An arginine on a strand of the target, a YitH acetyltransferase (GNAT) domain-containing protein, meets the starting nanobody with both its side chain and its backbone. Every structure and change in binding described here is a computed estimate, presumably sensible but never measured.

Target: MLSETHYSLRSRQDGQYLVARLRKGETETPAQYILLFKESYDALSYLNAHARDLANNFAVETLSGTQLKSLMQRWGFQGIGLVTEPLEPRVQFLVYERGFNL

Starting nanobody: AVQLQASGGGFVQPGGSLRLSCAASGFTFSDYNTGWFRQAPGKEREFVSAINADDGRTYYADSVKGRFTISRDNSKNTVYLQMNSLRAEDTATYYCAAWGFDRELKAVEWYWGQGTQVTVSS

A model of the two together, with the target as the first chain:
């Protein structure tokens, strides 16, 4: 449920969130989906599995449902990429529409 | 120009088989994970299968385990999905995808192909 607390990864250098960038064509701006994890250790496992050399560049940030709604509105993310199995490459993409309550 | 060209879909009876192919160009194929997702009308796109670029490990959604087999051939820049024992609920548009971590952008880049239709019906 998106109303539950989730965990994200935020760069210590520039404050940007780790996202999936989805391209549909060369001329389109990529849609950005913030990556979210159900537990903090899932976020750490994801970094270690896919970007170990950058693991120290990211901090785990806790996001409540209210904080996530605010973040989506301010940062303009198109949705979330939910990672329930961090060692696997799969992601569940969920589109966020501005104006919808979470 | 990045392209992912999926093919091999069609009409098939329950219990039948199809083999999907996805030919890739415009990026270093061997550096990217590849996989298949599907979307039935009125439903969200769902994960089907993936194969890791670095170690070749494979992953499957529970609904397709034992029936579908993913493979890839780096020399042909192609990922395959062998679909056996097909069922009506497998009816969907099947999309191939490629993704990898871009260290410069500090993001996971995802590329999507055009879909190929699979219809399982009597």
């Amino acid at each position: 449920m998106l109303s539950e607390t989730h965990y994200s990864l935020r760069s210590r250098q520039d404050g940007q969130y780790l996202v999936a960038r989805l391209r549909k064509g060369e001329t389109e701006t990529p849609a950005q989906y913030i990556l979210l994890f159900k537990e903090s250790y899932d976020a750490l496992s994801y970094l270690n599995a896919h970007a170990r050399d950058l693991a120290n560049n990211f901090a785990v940030e806790t996001l409540s449902g209210t904080q996530l709604k605010s973040l989506m509105q301010r940062w303009g993310f198109q949705g979330i990429g939910l990672v329930t199995e961090p060692l696997e490459p799969r992601v569940q993409f969920l589109v966020y529409e501005r104006g919808f309550n979470l | 120009a990045v392209q992912l060209q999926a093919s091999g879909g069609g009409f098939v009876q329950p219990g039948g088989s199809l083999r999907l192919s996805c030919a890739a160009s415009g990026f270093t194929f061997s550096d990217y994970n590849t996989g298949w997702f599907r979307q039935a009308p009125g439903k969200e796109r769902e994960f089907v299968s993936a194969i890791n670029a670095d170690d070749g490990r494979t992953y499957y959604a529970d609904s397709v385990k034992g029936r579908f087999t993913i493979s890839r051939d780096n020399s042909k820049n192609t990922v395959y999905l062998q679909m056996n024992s097909l069922r009506a609920e497998d009816t969907a548009t099947y999309y191939c995808a490629a993704w990898g971590f871009d260290r410069e952008l500090k993001a996971v880049e995802w590329y999507w192909g055009q879909g190929t239709q699979v219809t399982v019906s009597s």

Numbering is sequential along each chain, not by an antibody scheme. The arginine is target Arg21, whose strand pairs with the binder's CDR3. Each variant is made from the parent, the best design so far.

## Variant 1: E109K

Glu109 in CDR3 lies against target Arg21 and forms salt bridges with it and Arg23. The E109K substitution is predicted to reduce affinity sharply. The variant cannot be placed reliably on the target, probably because lysine turns attraction to the arginines into repulsion.

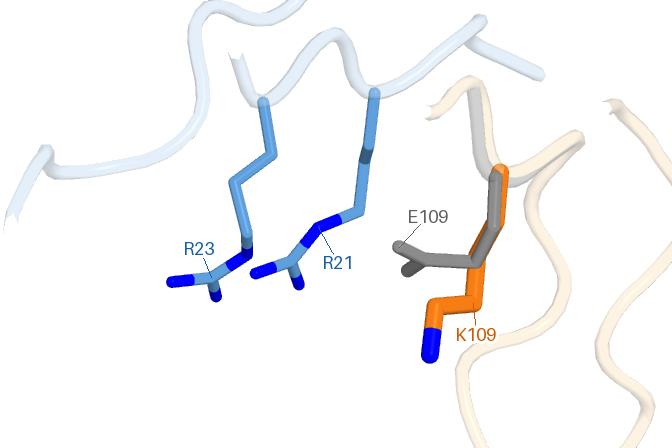
E109K beside target Arg21 and Arg23, with the old side chain gray, the new one orange and target residues blue. In every panel, a dashed line is a polar contact in that particular model; the text goes by what most predictions agree on, which may be fewer bonds.

## Variant 2: Y111E

Tyr111 in CDR3 rests against target Arg23. Our model estimates that Y111E diminishes binding. Glutamate keeps the contact and adds a salt bridge, so an aromatic face may suit this arginine better than an opposite charge does.

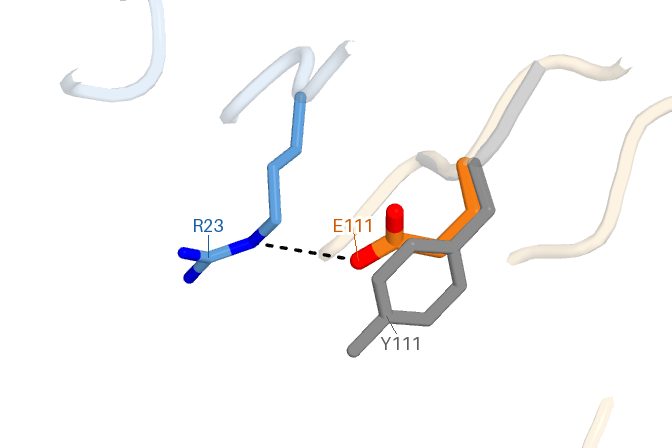
Y111E beside target Arg23.

## Variant 3: F101Y

Phe101 in CDR3 sits against a hydrophobic patch of target Leu18, Ala51 and Leu54. Once F101Y is introduced, the modelled interaction weakens. No dependable binding arrangement emerges. The added hydroxyl may be costly to bury among nonpolar side chains.

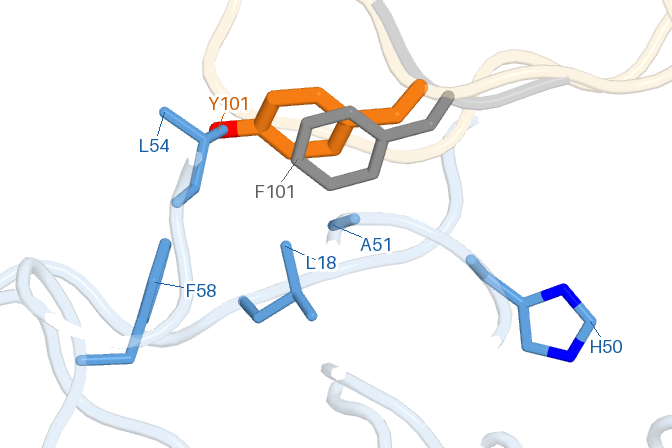
F101Y with target Leu18, His50, Ala51, Leu54 and Phe58.

## Variant 4: F101I, R103K, Y111H

In CDR3, Phe101 covers the hydrophobic patch, Arg103 pairs with target Asp53 and touches Leu54, and Tyr111 meets target Arg23. Built from the parent, this variant is predicted to be a much weaker binder. Its placement is uncertain. Losing the large aromatic side chains may matter, but the mutations cannot be judged separately.

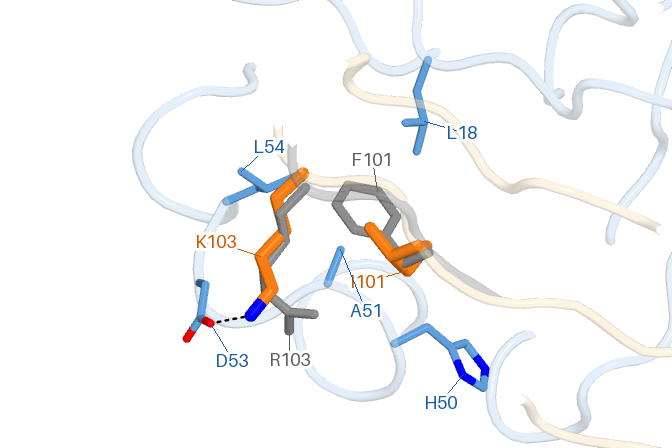
F101I and R103K with target Leu18, Ala51, Asp53 and Leu54.

## Variant 5: Y59R

Tyr59 in CDR2 lies along a target loop at Glu88 and Pro89. The Y59R substitution greatly reduces predicted affinity. With no trustworthy complex to inspect, one can only infer that flexible arginine replaces the ring's flat surface poorly, despite the nearby acid.

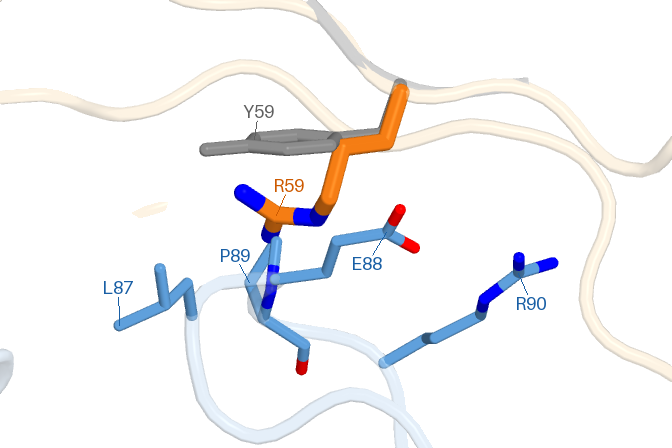
Y59R laid onto the earlier design's pose, with target Leu87, Glu88, Pro89 and Arg90.

## Variant 6: Y59N, W99Y, F101W

Binder Tyr59 touches target Glu88 and Pro89, Trp99 in CDR3 rests on that proline and hydrogen-bonds to its backbone, and Phe101 covers the hydrophobic patch. Our model estimates that these mutations together diminish binding severely. The complex is unresolved. Smaller side chains at the loop and a bulkier one at the patch could each contribute.

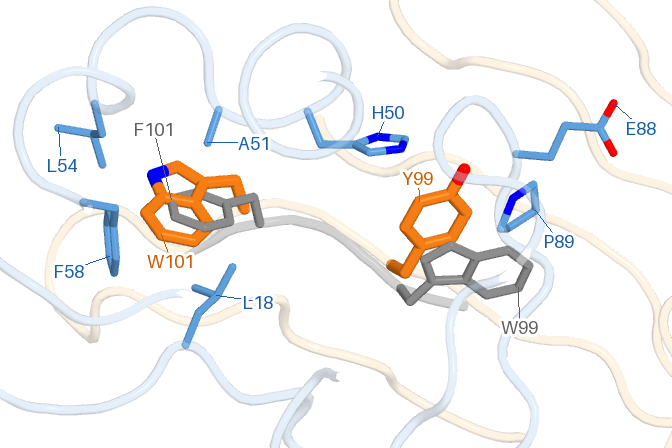
F101W and W99Y with target Leu18, Ala51, Leu54 and Pro89.

## Variant 7: W110Y

Trp110 in CDR3 contacts target Ala20, Leu22, Val91 and Phe93, while its backbone pairs with Arg21 and Arg23. Once W110Y is introduced, the predicted interaction strengthens. Tyrosine keeps all of this except the Val91 contact, and binder framework residue Phe37 now reaches target Phe93. The smaller ring may let the framework settle closer. W110Y is carried forward.

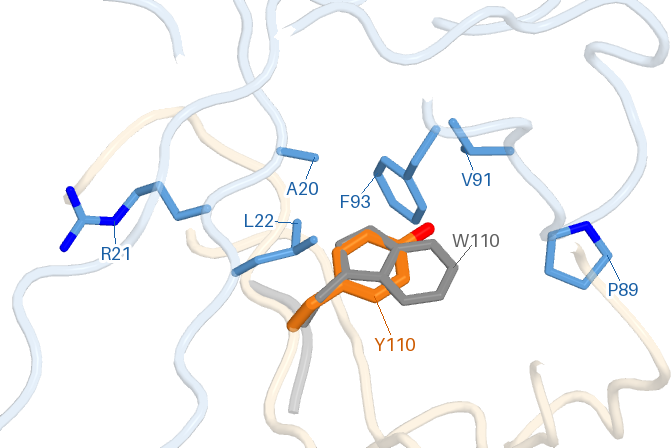
W110Y with target Ala20, Leu22, Val91 and Phe93.

## Variant 8: W99F, K106L, A107T

In the parent's CDR3, Trp99 touches target Pro89, Lys106 hydrogen-bonds to target Gln13, and Ala107 meets target Val19 and Arg21. The variant is computed to be neither clearly stronger nor weaker. Phe99 and Thr107 keep their predecessors' partners, while Leu106 contacts target Phe58 instead. Binder Val108 gains target Ala20, and Leu105 leaves Arg21. Gains and losses may cancel, and the parent stays.

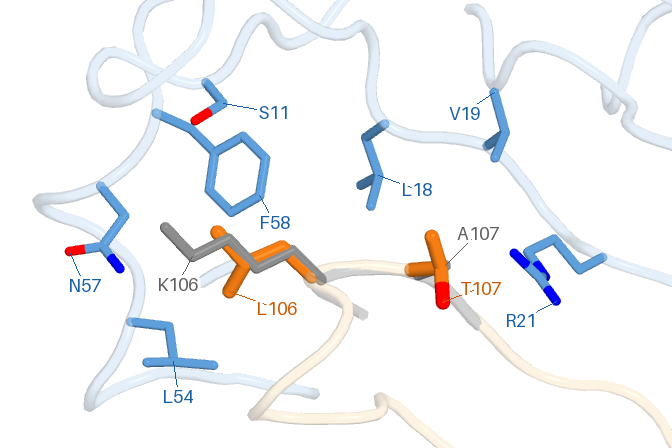
K106L and A107T with target Val19, Arg21 and Phe58.

## Variant 9: W99M

Binder Trp99 lays its ring against target Pro89. The W99M substitution is expected to reduce affinity. Methionine only grazes the proline, suggesting that a flat ring fits better. Binder Val108 picks up target Ala20 and Tyr46, but Ala1 loses target Glu26 and Ala107 loses target Val19.

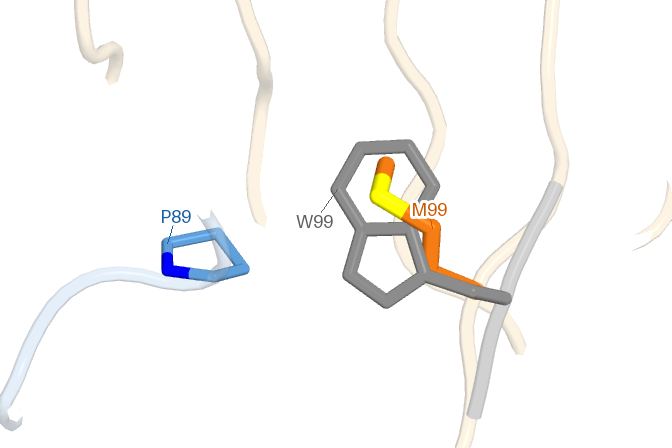
W99M beside target Pro89.

## Variant 10: A50F, N52Y, R103V

Ala50 and Asn52 in CDR2 scarcely reach target Pro89, while binder Arg103 forms a salt bridge with target Asp53 and touches Leu54. Our model estimates that the combination greatly diminishes binding.

The nanobody shifts, with Phe50 on target Pro89, Tyr52 on target Ala49 and His50, and Val103 on target Leu54. Binder Asp55 pairs with target Arg52, but binder Arg57, hydrogen-bonded to the Ala49 backbone, also approaches that positive charge. Binder Ala1, Phe37 and Phe47 lose target Glu26, Phe93 and Arg90, respectively. Added bulk and the lost Asp53 salt bridge may both contribute.

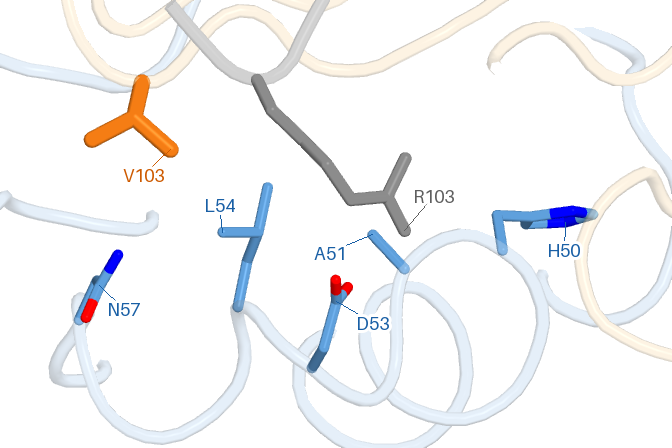
R103V with target His50, Asp53 and Leu54.

## Variant 11: V108R

Val108 in CDR3 pairs its backbone with target Val19 and Arg21. Once V108R is introduced, the computed interaction weakens drastically. No reliable complex forms in the model. Valine favors strand geometry, and a long, charged replacement may not fit without disrupting the pairing.

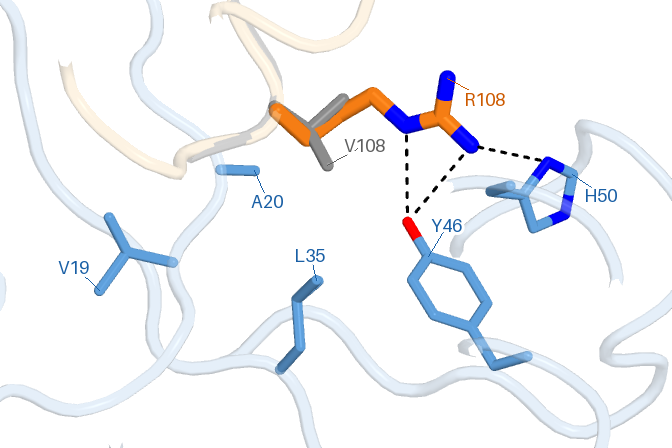
V108R with target Val19, Ala20, Leu35, Tyr46 and His50.

## Variant 12: E109P

In this parent, Glu109 lies against target Arg21 and forms a salt bridge with it. The E109P variant is predicted to be the weaker binder. Proline hardly reaches Arg21, and binder Leu105 and Ala107 lose target Arg21 and Val19, respectively. Besides removing the charge, proline probably strains the paired strand.

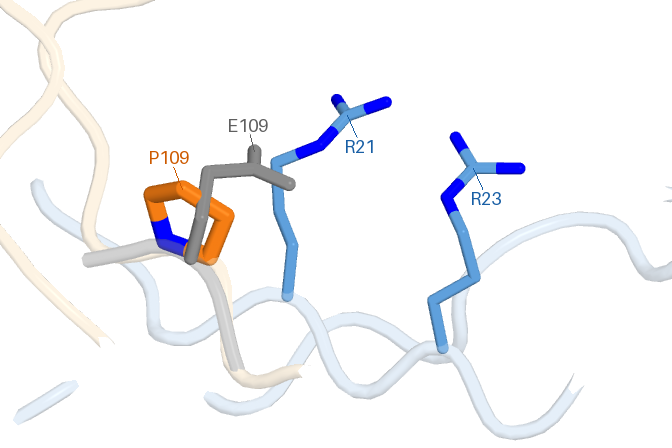
E109P beside target Arg21 and Arg23.

## Variant 13: N52Y, Y59F, E109D

Binder Asn52 skims target Pro89, Tyr59 contacts target Glu88 and Pro89, and Glu109 pairs with target Arg21. Together, these substitutions reduce predicted affinity. Tyr52 now rests on Pro89, Phe59 retains the loop contacts, and Asp109 keeps the salt bridge but no longer lies along Arg21. The shorter acid is one possible cause, though no mutation is isolated.

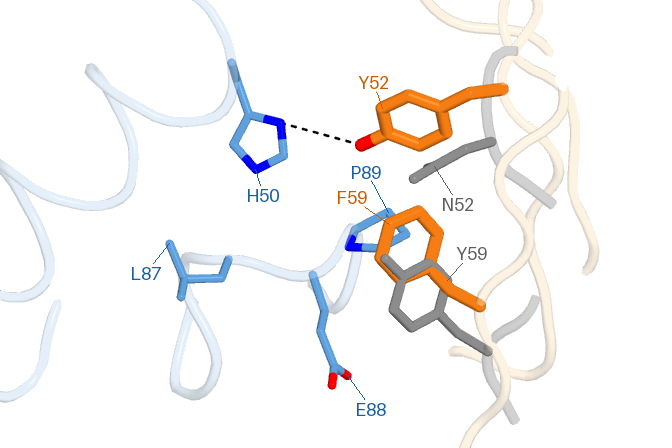
Y59F and N52Y with target His50, Leu87, Glu88 and Pro89.

## Variant 14: N52E

Asn52 in CDR2 makes only glancing contact with target Pro89. Our model estimates that N52E boosts binding. Glutamate sits against the proline, while binder Ala1 loses target Glu26. Longer reach may help, but no new salt bridge explains a role for the charge. N52E joins W110Y in the parent.

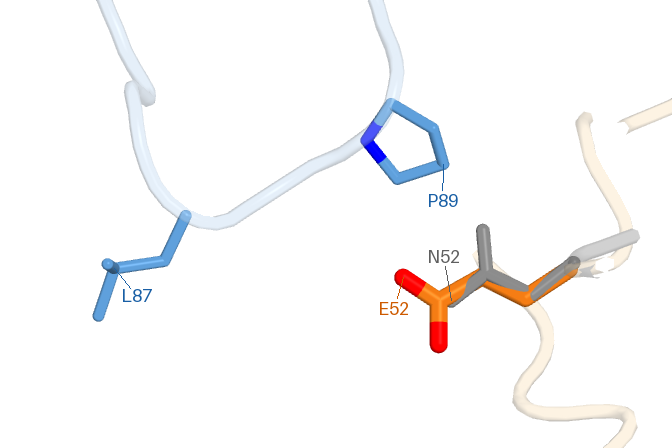
N52E with target Leu87 and Pro89.

## Variant 15: F101N

Binder Phe101 still covers target Leu18, Ala51 and Leu54. Once F101N is introduced, the modelled interaction weakens. Asparagine instead hydrogen-bonds to the backbone of target His50. Binder Arg103 loses its Asp53 salt bridge and Leu54 contact, Leu105 moves from target Arg21 to Leu54, and Lys106 pairs with target Asp14. The new polar bonds apparently do not repay the loss of the ring.

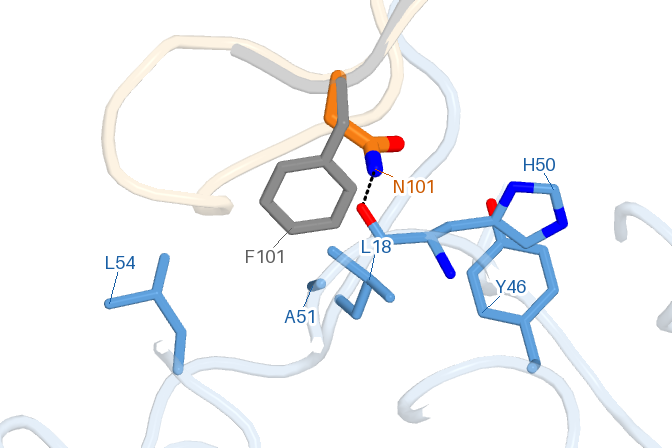
F101N with target Leu18, His50, Ala51 and Leu54.

## Variant 16: G100R, R103H, A107S

In CDR3, Gly100 has no consistent target partner, Arg103 pairs with target Asp53 and touches Leu54, and Ala107 meets target Val19 and Arg21. This variant is predicted to bind more strongly than its parent.

His103 touches and hydrogen-bonds to Asp53, Ser107 keeps alanine's partners, and Arg100 finds no lasting contact. Binder Lys106 gains target Leu54, while Leu105 leaves Arg21. These contacts do not clearly explain the gain or single out a mutation. All three are carried forward.

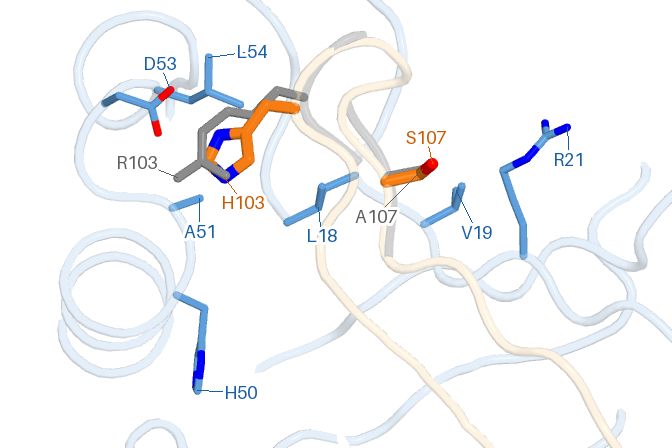
R103H and A107S with target Val19, Arg21, Asp53 and Leu54.

## Variant 17: W99I

Binder Trp99 rests on target Pro89 and hydrogen-bonds to its backbone. The W99I substitution sharply reduces predicted affinity. Isoleucine only brushes the proline. Binder Val108 gains target Tyr46, but framework Arg45 loses its backbone hydrogen bond to target Gln92. As with methionine, an aliphatic chain seems a poor replacement for the ring.

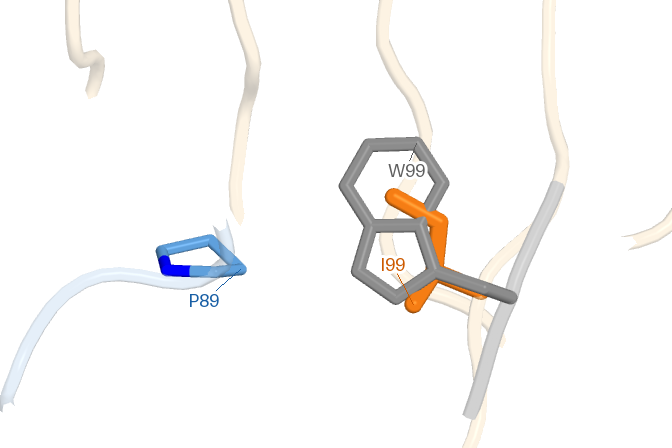
W99I beside target Pro89.

## Variant 18: Y59R

Y59R returns in the current parent, where Tyr59 still contacts target Glu88 and Pro89. Our model estimates that it diminishes binding. Arginine forms a salt bridge with Glu88 but gives up Pro89, and binder Arg45 loses its bond to target Gln92. Covering the loop appears more valuable than pairing with its charge.

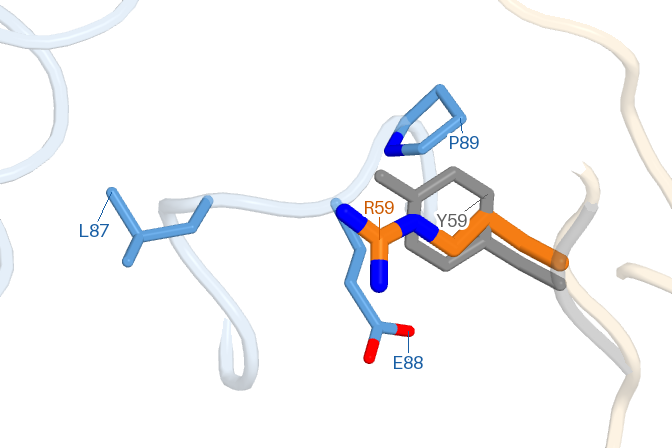
Y59R with target Leu87, Glu88 and Pro89.

## The resulting design

The best design is variant 16, which carries N52E, G100R, R103H, A107S and W110Y. It is predicted to bind far better than the starting nanobody, through a confidently modelled interface.

Final sequence: AVQLQASGGGFVQPGGSLRLSCAASGFTFSDYNTGWFRQAPGKEREFVSAIEADDGRTYYADSVKGRFTISRDNSKNTVYLQMNSLRAEDTATYYCAAWRFDHELKSVEYYWGQGTQVTVSS

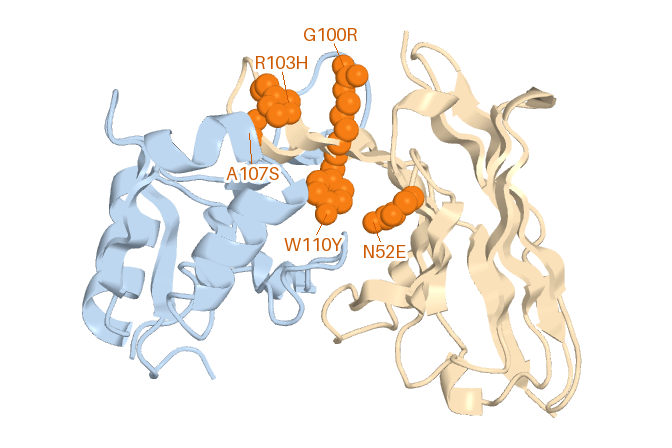
The final complex, with the target pale blue, the binder pale orange and side chains that differ from the start as orange spheres.

## What the target wants

The predictions favor a binder whose backbone at positions 108, 110 and 112 pairs with the target strand from Val19 to Arg23. Along this stretch they prefer compact valine at 108, glutamate at 109 against target Arg21, and tyrosine at 111 against target Arg23. At 110, facing target Ala20, Leu22 and Phe93, tyrosine does better than tryptophan.

Around the strand, they favor phenylalanine at 101 on the hydrophobic patch, and Tyr59, Glu52 and an aromatic residue at 99 around target Pro89. Tryptophan is the best-supported choice at 99. Histidine at 103 appears to suit target Asp53, though it is only tested alongside other mutations.

The predictions argue against positive charge at 108 or 109, proline at 109, added polarity at 101 and aliphatic chains at 99. They also discourage trading the ring at 59 or 111 for a salt bridge, since modelled binding weakens at both positions even when the bridge forms.